User: The target is the DUF6985 domain-containing protein from Corynebacterium.

Target sequence: MAEHIPGVGALTLDDYGEQITPKLSVPLLGKDVSFIVFDYDERHNDKIATCINNFRALPTDALNAATDAAFAYYRDFYAAVEDDEYTMEWMPKIAEPAQVWSHIQLGDDPMVEPGYDEDSPWHLILECECDWEEEHGLSIVFRNGAEITKVGPSDGLLEWGEGDRDASGDGLFRVPDYS

Starting minibinder: RRRLPGARVRVLEPDRLAGVPVLAAVLEKGAEASRATVEDLPLGKRHTVTAELPPFKPPGEPLTPEEEAAYTAAVLRHLRKRYRRRLKKLRAAQ

Backbone model:
Amino acid sequence: MAEHIPGVGALTLDDYGEQITPKLSVPLLGKDVSFIVFDYDERHNDKIATCINNFRALPTDALNAATDAAFAYYRDFYAAVEDDEYTMEWMPKIAEPAQVWSHIQLGDDPMVEPGYDEDSPWHLILECECDWEEEHGLSIVFRNGAEITKVGPSDGLLEWGEGDRDASGDGLFRVPDYS
Amino acid sequence: RRRLPGARVRVLEPDRLAGVPVLAAVLEKGAEASRATVEDLPLGKRHTVTAELPPFKPPGEPLTPEEEAAYTAAVLRHLRKRYRRRLKKLRAAQ
């Protein structure tokens, strides 16, 4: 069954069982990539196409807006494990925010999924690897494929929880305020 | 040890949702993926996935059917992303 999204192309199944677009140019990533489309429904074709093509239109420096949040995530993790000698043997030492990007490996399979409400835009999730947190990596969420709204460990959520405290100064990385 | 805000958010162990449709589809599509690959994905241990409820609802209010569906879909997508990431790493190591 070939499903088609105007402005994007035909969806196919990849080797991992997910629906993907054709390879499309993404200046931000410096290459052509397929997008993973979660929970496809043709009723959302316009929202999906908007999300994907907004992301493809981002300038090559759009990730600069995530720098402080990515560094804050690193610092929060570092503080949580600094007393563990085994972990500290391999922990990267990142002294300045701009250096954080040399410790992040951007994903090459950006994911799009519906927002939580029927009238919400779709969101794009760029799942990255990072040198300081192997289990969860680093997730960057783009509302409508355009606005970075969440940077942190991959936790499956598009939004921070009610009461999560801003830990980066710009609201993009937050920590639970549990204790 | 992290506590979810609002106490109304708990990820249930979704053994039917995580264990059957997604894993079965992955196993069938990856016929070359070995049985050992599936058993090496810590089959003796279930992952507990913690998720926030959508933030537009105060704690203590029951979820509507629409909110419950969105929450369930988000949990399933998260599990699919985690298993995809593991499969990619396993295949890259070969």

Reply: All structures and outcomes here are computed predictions, not binding measurements.

User: Does F56Y/K81E/R85F show enhanced affinity over the start? The binder's loop residue Phe56 has no stable partner. On its helix, Lys81 meets target Phe38, Met111 and Glu113, and Arg85 meets target Glu129, Glu134 and Glu135.

Reply: No, predicted affinity is greatly diminished, and the binder cannot be placed reliably. Removing positive charges that face glutamates is a likely cause.

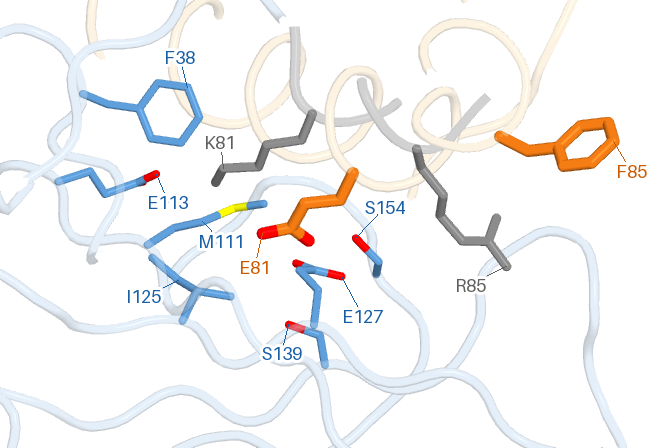
R85F and K81E laid onto the earlier pose near target Phe38, Met111 and Glu113, with old side chains gray, new ones orange and target residues blue. In every panel, a dashed line is a polar contact in that particular model; the text counts only contacts that most of the models share.

User: How does A73S/K88R, in the helix, alter recognition? Ala73 grazes target Asp39, while Lys88 lies against target Tyr16 and pairs with Asp108 and Asp109.

Reply: Predicted recognition worsens sharply, leaving no dependable binding mode. Arginine keeps the charge, so its shape may fit poorly, or serine may weaken the helix.

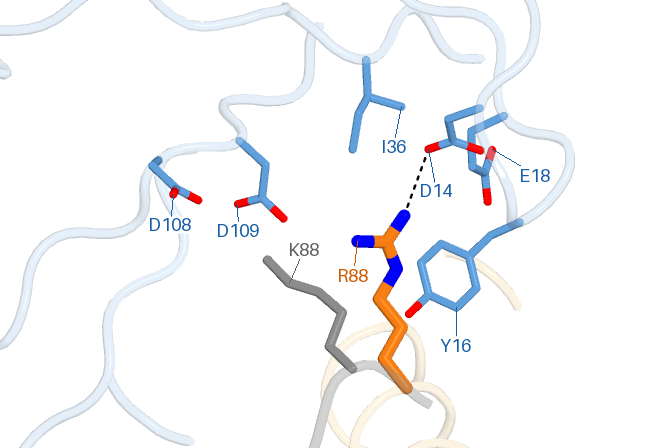
K88R beside target Tyr16, Asp108 and Asp109.

User: If we swap in L4Q/E52R, does the binder hold on differently? Neither loop residue Leu4 nor strand residue Glu52 engages the target.

Reply: Not really; the predicted hold is about the same, so the start remains the incumbent. In a shifted pose, Arg52 touches target Asp155 and Leu157, makes a backbone hydrogen bond with Asp155 and pairs with Asp164. These new contacts bring no net gain.

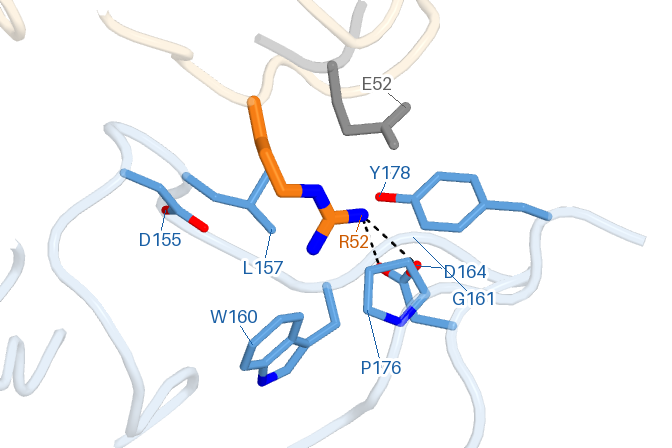
E52R near target Asp155, Leu157 and Asp164.

User: How does P5V/L53M change affinity? Pro5 in a loop and Leu53 on a strand both lack lasting target contacts.

Reply: It probably raises it, by the prediction, and this variant becomes the incumbent. Met53 settles against target Gly156 and Leu157, and binder Phe56 also reaches Leu157. Flexible, nonpolar methionine plausibly builds a small hydrophobic patch, though Val5, still off the interface, could contribute.

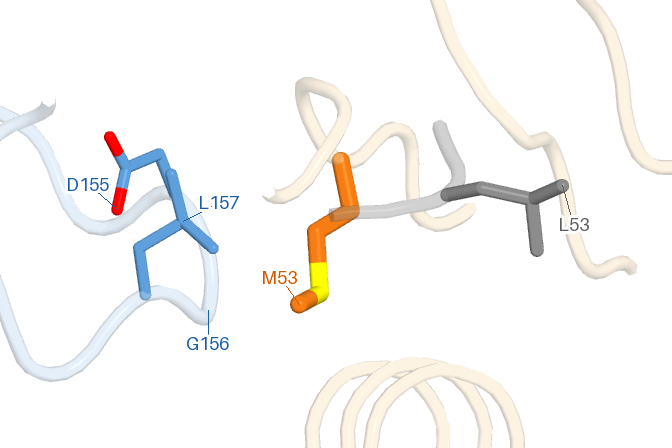
L53M by target Gly156 and Leu157, with the old binder laid onto the new pose.

User: Tell me what P55N/Y71Q/R82Q does to affinity. Loop residue Pro55 brushes target Leu157. On the helix, Tyr71 has no target partner, and Arg82 engages the side chain and backbone of target Glu135.

Reply: It lowers predicted affinity. Gln82 only skims target Ser154, and binder Met53, Asn55 and Phe56 are no longer against target Leu157. Losing the proline may loosen that patch, but this round cannot separate the substitutions.

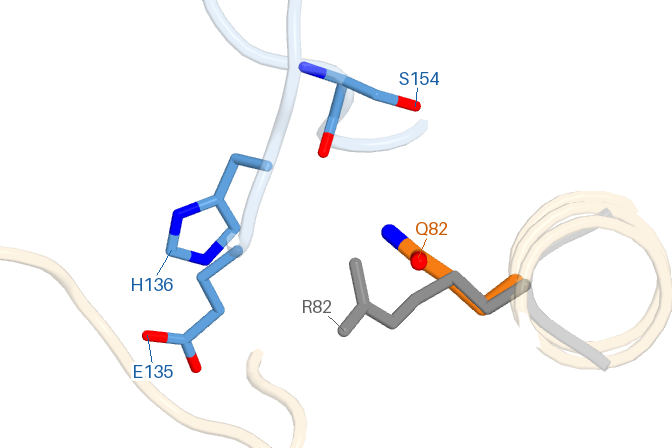
R82Q near target Glu135, His136 and Ser154.

User: Does P54K/K81N/R84V show enhanced affinity over the incumbent? Loop residue Pro54 rests on target Asp155 and Leu157, and Lys81 pairs with target Glu113. Helix residue Arg84 bridges target Asp14 and Asp109 while touching Tyr16 and Ile36.

Reply: No, it is predicted to be much diminished. The binder shifts and Lys54 finds target Asp164, but Asn81 keeps only target Met111, and Val84 only Tyr16. Short, neutral side chains presumably cannot replace the lost salt bridges.

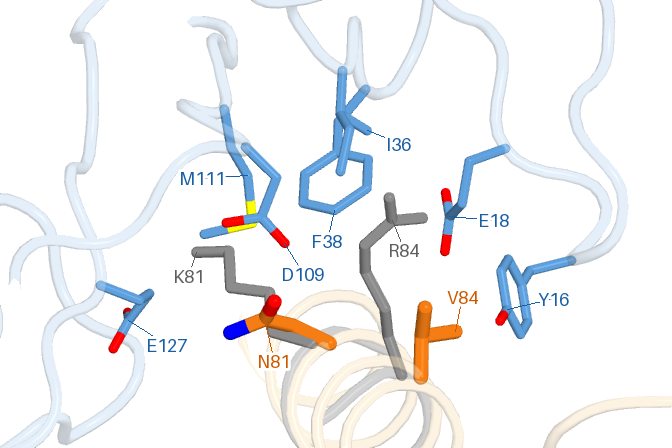
R84V and K81N among target Tyr16, Phe38, Asp109 and Met111.

User: How does K81Y/R84H, at those same salt-bridging helix positions, alter recognition?

Reply: Modelled recognition worsens greatly. The pose moves, with Tyr81 against target Met111 and Glu127, and His84 touching target Tyr16 and hydrogen bonding to Glu18. Larger rings fail too, suggesting that this stretch needs positive charge with reach.

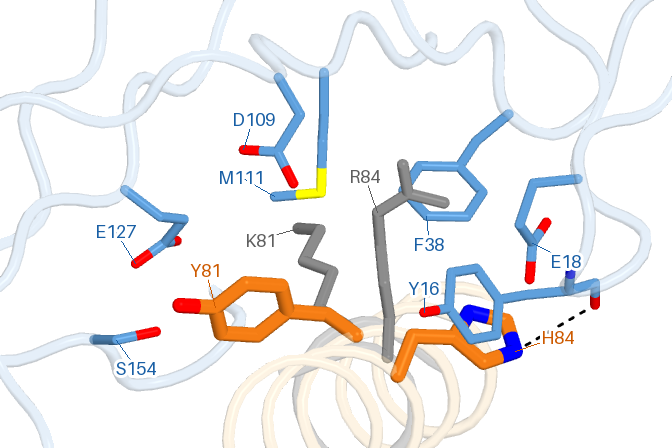
R84H and K81Y near target Tyr16, Glu18, Met111 and Glu127.

User: With A18P/M53W/R85F, does the binder hold on differently? Loop residue Ala18 grazes target Gly17, Met53 covers target Gly156 and Leu157, and Arg85 bonds to target Glu129 and the backbone of Glu134 and Glu135.

Reply: Yes, it is predicted to lose much of its hold. In a different pose, Pro18 and Trp53 are off the target, while Phe85 lies across a surface including Glu127, Glu129 and His136. A phenyl ring cannot supply arginine's polar bonds, and tryptophan may be too bulky.

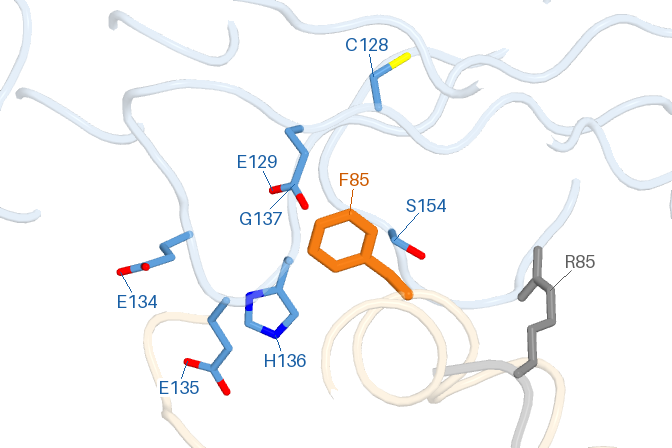
R85F near target Glu129, Glu135 and His136, with the old binder laid onto the new pose.

User: How does D40F/P42F/L63F change affinity? Strand residues Asp40 and Pro42 and loop residue Leu63 all sit outside the interface.

Reply: The prediction is that it raises it, so these substitutions join P5V/L53M in the incumbent. None of the phenylalanines engages the target, and binder Pro54 loses target Asp155, so the contacts do not explain the gain. An effect on the binder's own fold is possible.

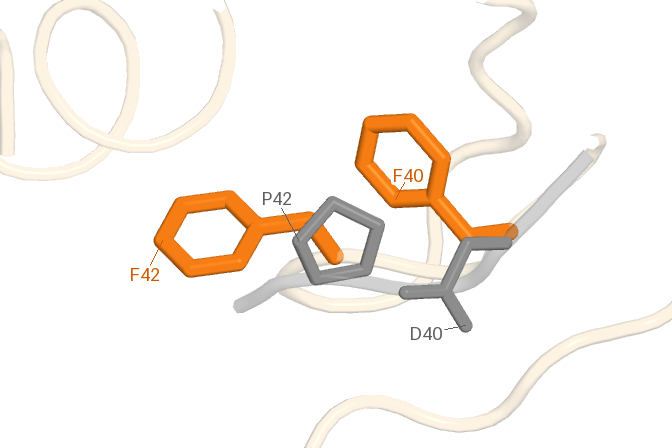
D40F and P42F, with no target residue close enough to draw.

User: Tell me what K29M/K45R/R86K does to affinity. Lys29 and Lys45 are on strands and Arg86 is on the helix, all without stable target partners.

Reply: It lowers predicted affinity steeply. Arg45 forms a salt bridge with target Glu135, the binder moves, and Met53 leaves target Gly156 and Leu157. The new attraction may draw the binder out of a better arrangement.

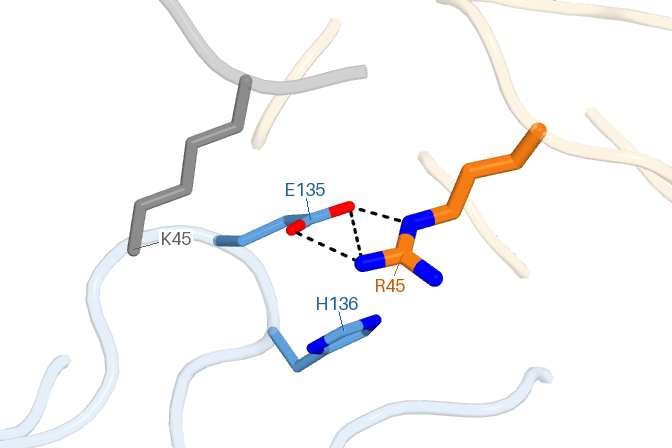
K45R by target Glu135 and His136, with the old binder laid onto the new pose.

User: Does L87A/K88Y/K89R show enhanced affinity? On the helix, Leu87 and Lys88 touch target Tyr16, Lys88 pairs with target Asp108 and Asp109, and Lys89 with target Glu129 and Glu134.

Reply: No, expected affinity is severely diminished, and no trustworthy placement emerges. Less cover for Tyr16 and the loss of the charge facing the aspartates could both matter.

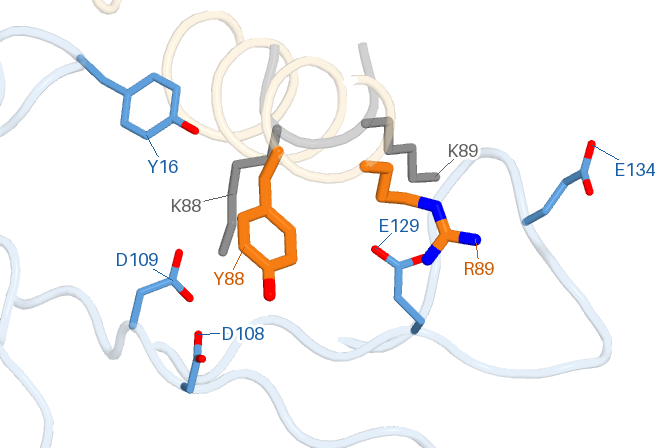
K88Y and K89R with target Tyr16, Asp108, Asp109, Glu129 and Glu134.

User: How does D15E/A70L alter recognition? The binder's loop residue Asp15 is clear of the target, and helix residue Ala70 brushes target Tyr116.

Reply: Predicted recognition is essentially unchanged, and the incumbent stays. Glu15 remains clear and Leu70 still only brushes Tyr116, so both positions seem peripheral.

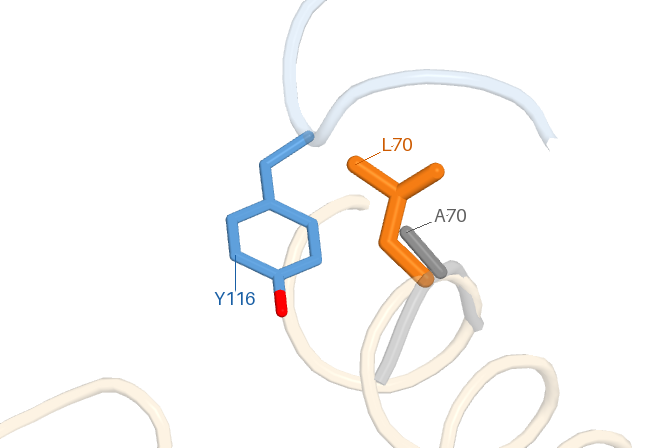
A70L beside target Tyr116.

User: If we swap in A70K/R77E/R84Q along the helix, does the hold change? Ala70 skims target Tyr116, and Arg84 bridges target Asp14 and Asp109. Arg77 pairs with target Asp39 and Glu113 while lying on Phe38 and Pro114.

Reply: Yes, the modelled hold is far weaker. The pose shifts, Lys70 and Glu77 have no partners, and Gln84 only grazes target Tyr16 and Glu18. Charge repulsion at Glu77 probably compounds the loss of Arg84.

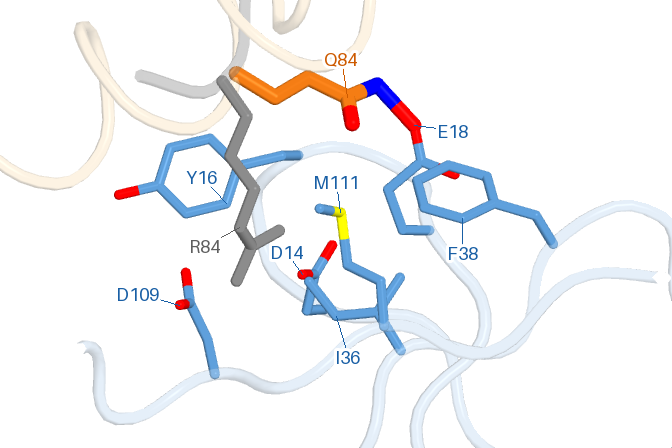
R84Q near target Asp14, Tyr16, Glu18 and Asp109.

User: How does S34F/R82Q/R86K change affinity? Strand residue Ser34 and helix residue Arg86 are off the interface, while Arg82 now just hydrogen bonds to the backbone of target Glu135.

Reply: It probably leaves it unchanged, going by the prediction, and is not kept. Gln82 hydrogen bonds to target Ser154 instead. This tolerance hints that P55N or Y71Q drove the earlier decline involving R82Q, although the incumbent has changed since.

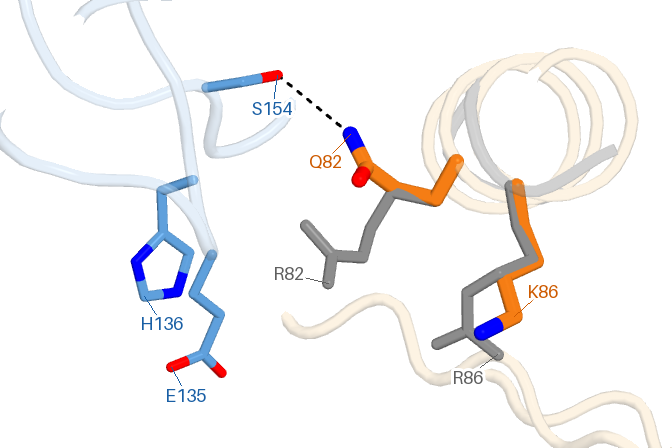
R82Q and R86K with target Glu135, His136 and Ser154.

User: Tell me what L87Y/K88R does to affinity. Both helix residues rest against target Tyr16, and Lys88 pairs with target Asp108 and Asp109.

Reply: It lowers computed affinity greatly. Tyr87 loses Tyr16, while Arg88 keeps Tyr16 and Asp109 but drops Asp108. Every replacement of Lys88 so far accompanies a large loss, suggesting a specific fit for lysine, though none comes alone.

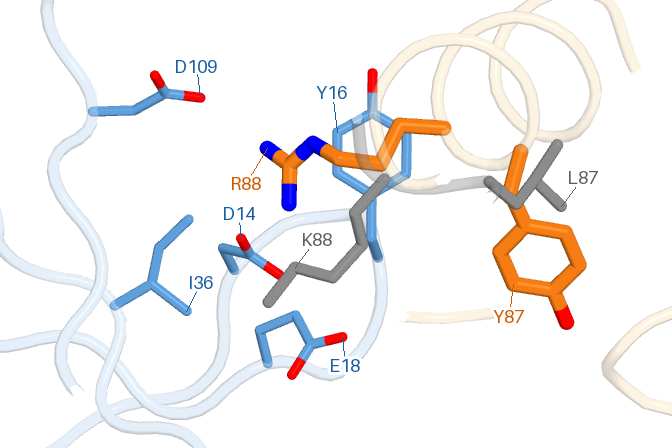
K88R and L87Y near target Tyr16 and Asp109, with the old binder laid onto the new pose.

User: Does R80E/R84H/R91M, all on the helix, show enhanced affinity? Arg80 pairs with target Glu18 and Asp39 beside Phe38, and Arg84 with target Asp14 and Asp109. Arg91 touches target Tyr16 and the Asp15 backbone.

Reply: No, predicted affinity is far lower. In a shifted pose, Glu80 disengages, His84 hydrogen bonds to target Glu18, and both His84 and Met91 touch Tyr16. Those contacts apparently cannot offset stripping positive charge from an interface with so many target acids.

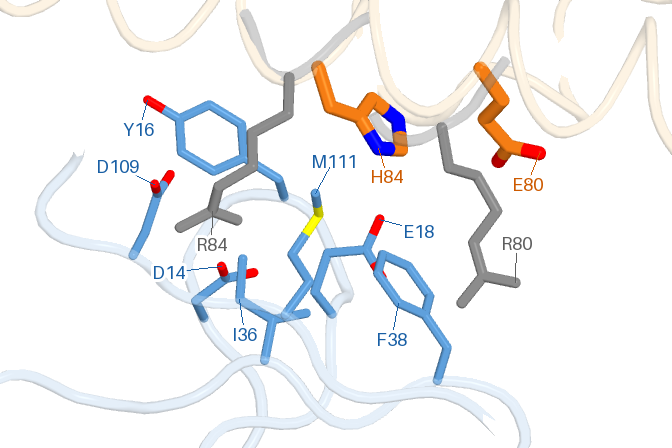
R84H and R80E near target Tyr16, Glu18 and Phe38.

User: How does A18M/H78K/R80F alter recognition? Ala18 now touches target Tyr16, helix residue His78 lies on target Asp155 and Gly156, and Arg80 meets target Glu18, Phe38 and Asp39.

Reply: Recognition is predicted to worsen greatly. Met18 and Lys78 keep their predecessors' partners, but Phe80 finds none, and binder Arg77 no longer lies against target Asp39. Losing Arg80's salt bridges is the likeliest cause, consistent with the R80E round.

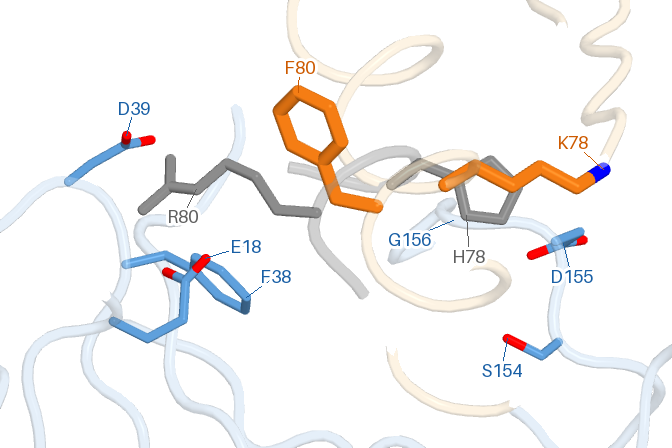
H78K and R80F with target Glu18, Phe38, Asp39, Asp155 and Gly156.

User: With K29M/M53I, does the binder hold on differently? Of these strand residues, Lys29 is away from the target and Met53 covers target Gly156 and Leu157.

Reply: Not really; the predicted hold is much as before, and the incumbent stays. Ile53 covers the same residues, so the patch seems to accept another medium-sized nonpolar side chain, although the original leucine does not engage it. Met29 makes no contact. With K29M and R86K each tolerated elsewhere, K45R becomes the main suspect in their shared round.

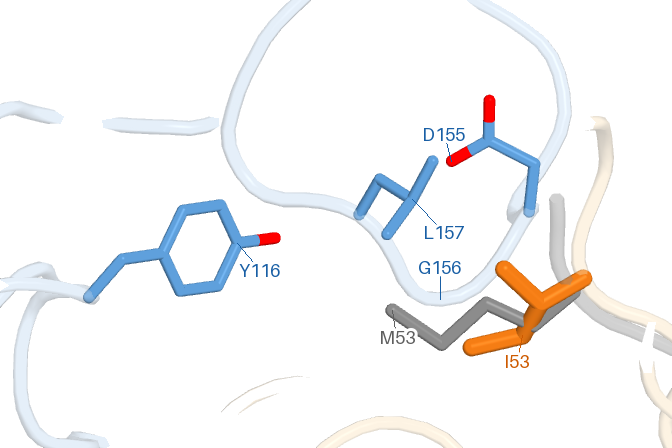
M53I near target Gly156 and Leu157.

User: Which design is best overall?

Reply: The incumbent, carrying P5V/D40F/P42F/L53M/L63F. It is predicted to bind far better than the start, with a confidently modelled interface.

Final sequence: RRRLVGARVRVLEPDRLAGVPVLAAVLEKGAEASRATVEFLFLGKRHTVTAEMPPFKPPGEPFTPEEEAAYTAAVLRHLRKRYRRRLKKLRAAQ

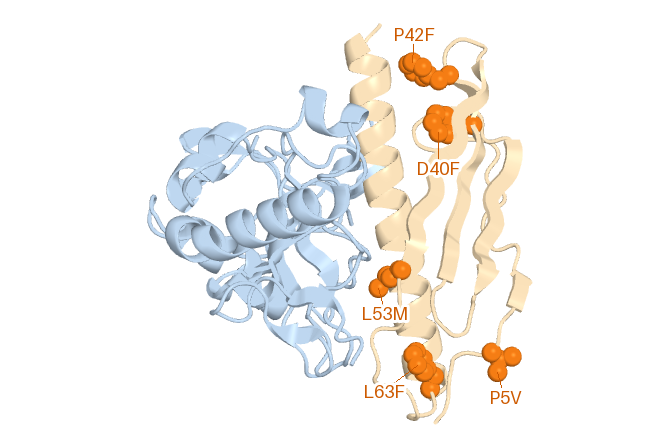
The whole final complex, with the target pale blue, the binder pale orange and side chains that differ from the start as orange spheres.

User: What does this target want from a binder?

Reply: The predictions favor a helix of long, positively charged side chains that pair with the target's acids, several also lying across its aromatic rings. Binder Arg77, Arg80 and Lys81 surround target Phe38 and between them reach Glu18, Asp39 and Glu113. Binder Arg84, Leu87, Lys88 and Arg91 gather around target Tyr16, with Arg84 and Lys88 pairing with nearby aspartates. Binder Arg85 and Lys89 serve the region around target Glu129 and Glu134.

Beside the helix, they favor methionine or isoleucine at binder position 53 against target Gly156 and Leu157, with the adjoining prolines retained. Phenylalanines at binder positions 40, 42 and 63 help as a group, for reasons the contacts leave open, while position 70 tolerates leucine and 82 glutamine.

They disfavor neutralizing or reversing the helix's main charges, or trading them for aromatic rings. Even lysine-to-arginine swaps at binder positions 45 and 88 look risky. Because the substitutions come in groups, this overall pattern is firmer than the verdict on any single position.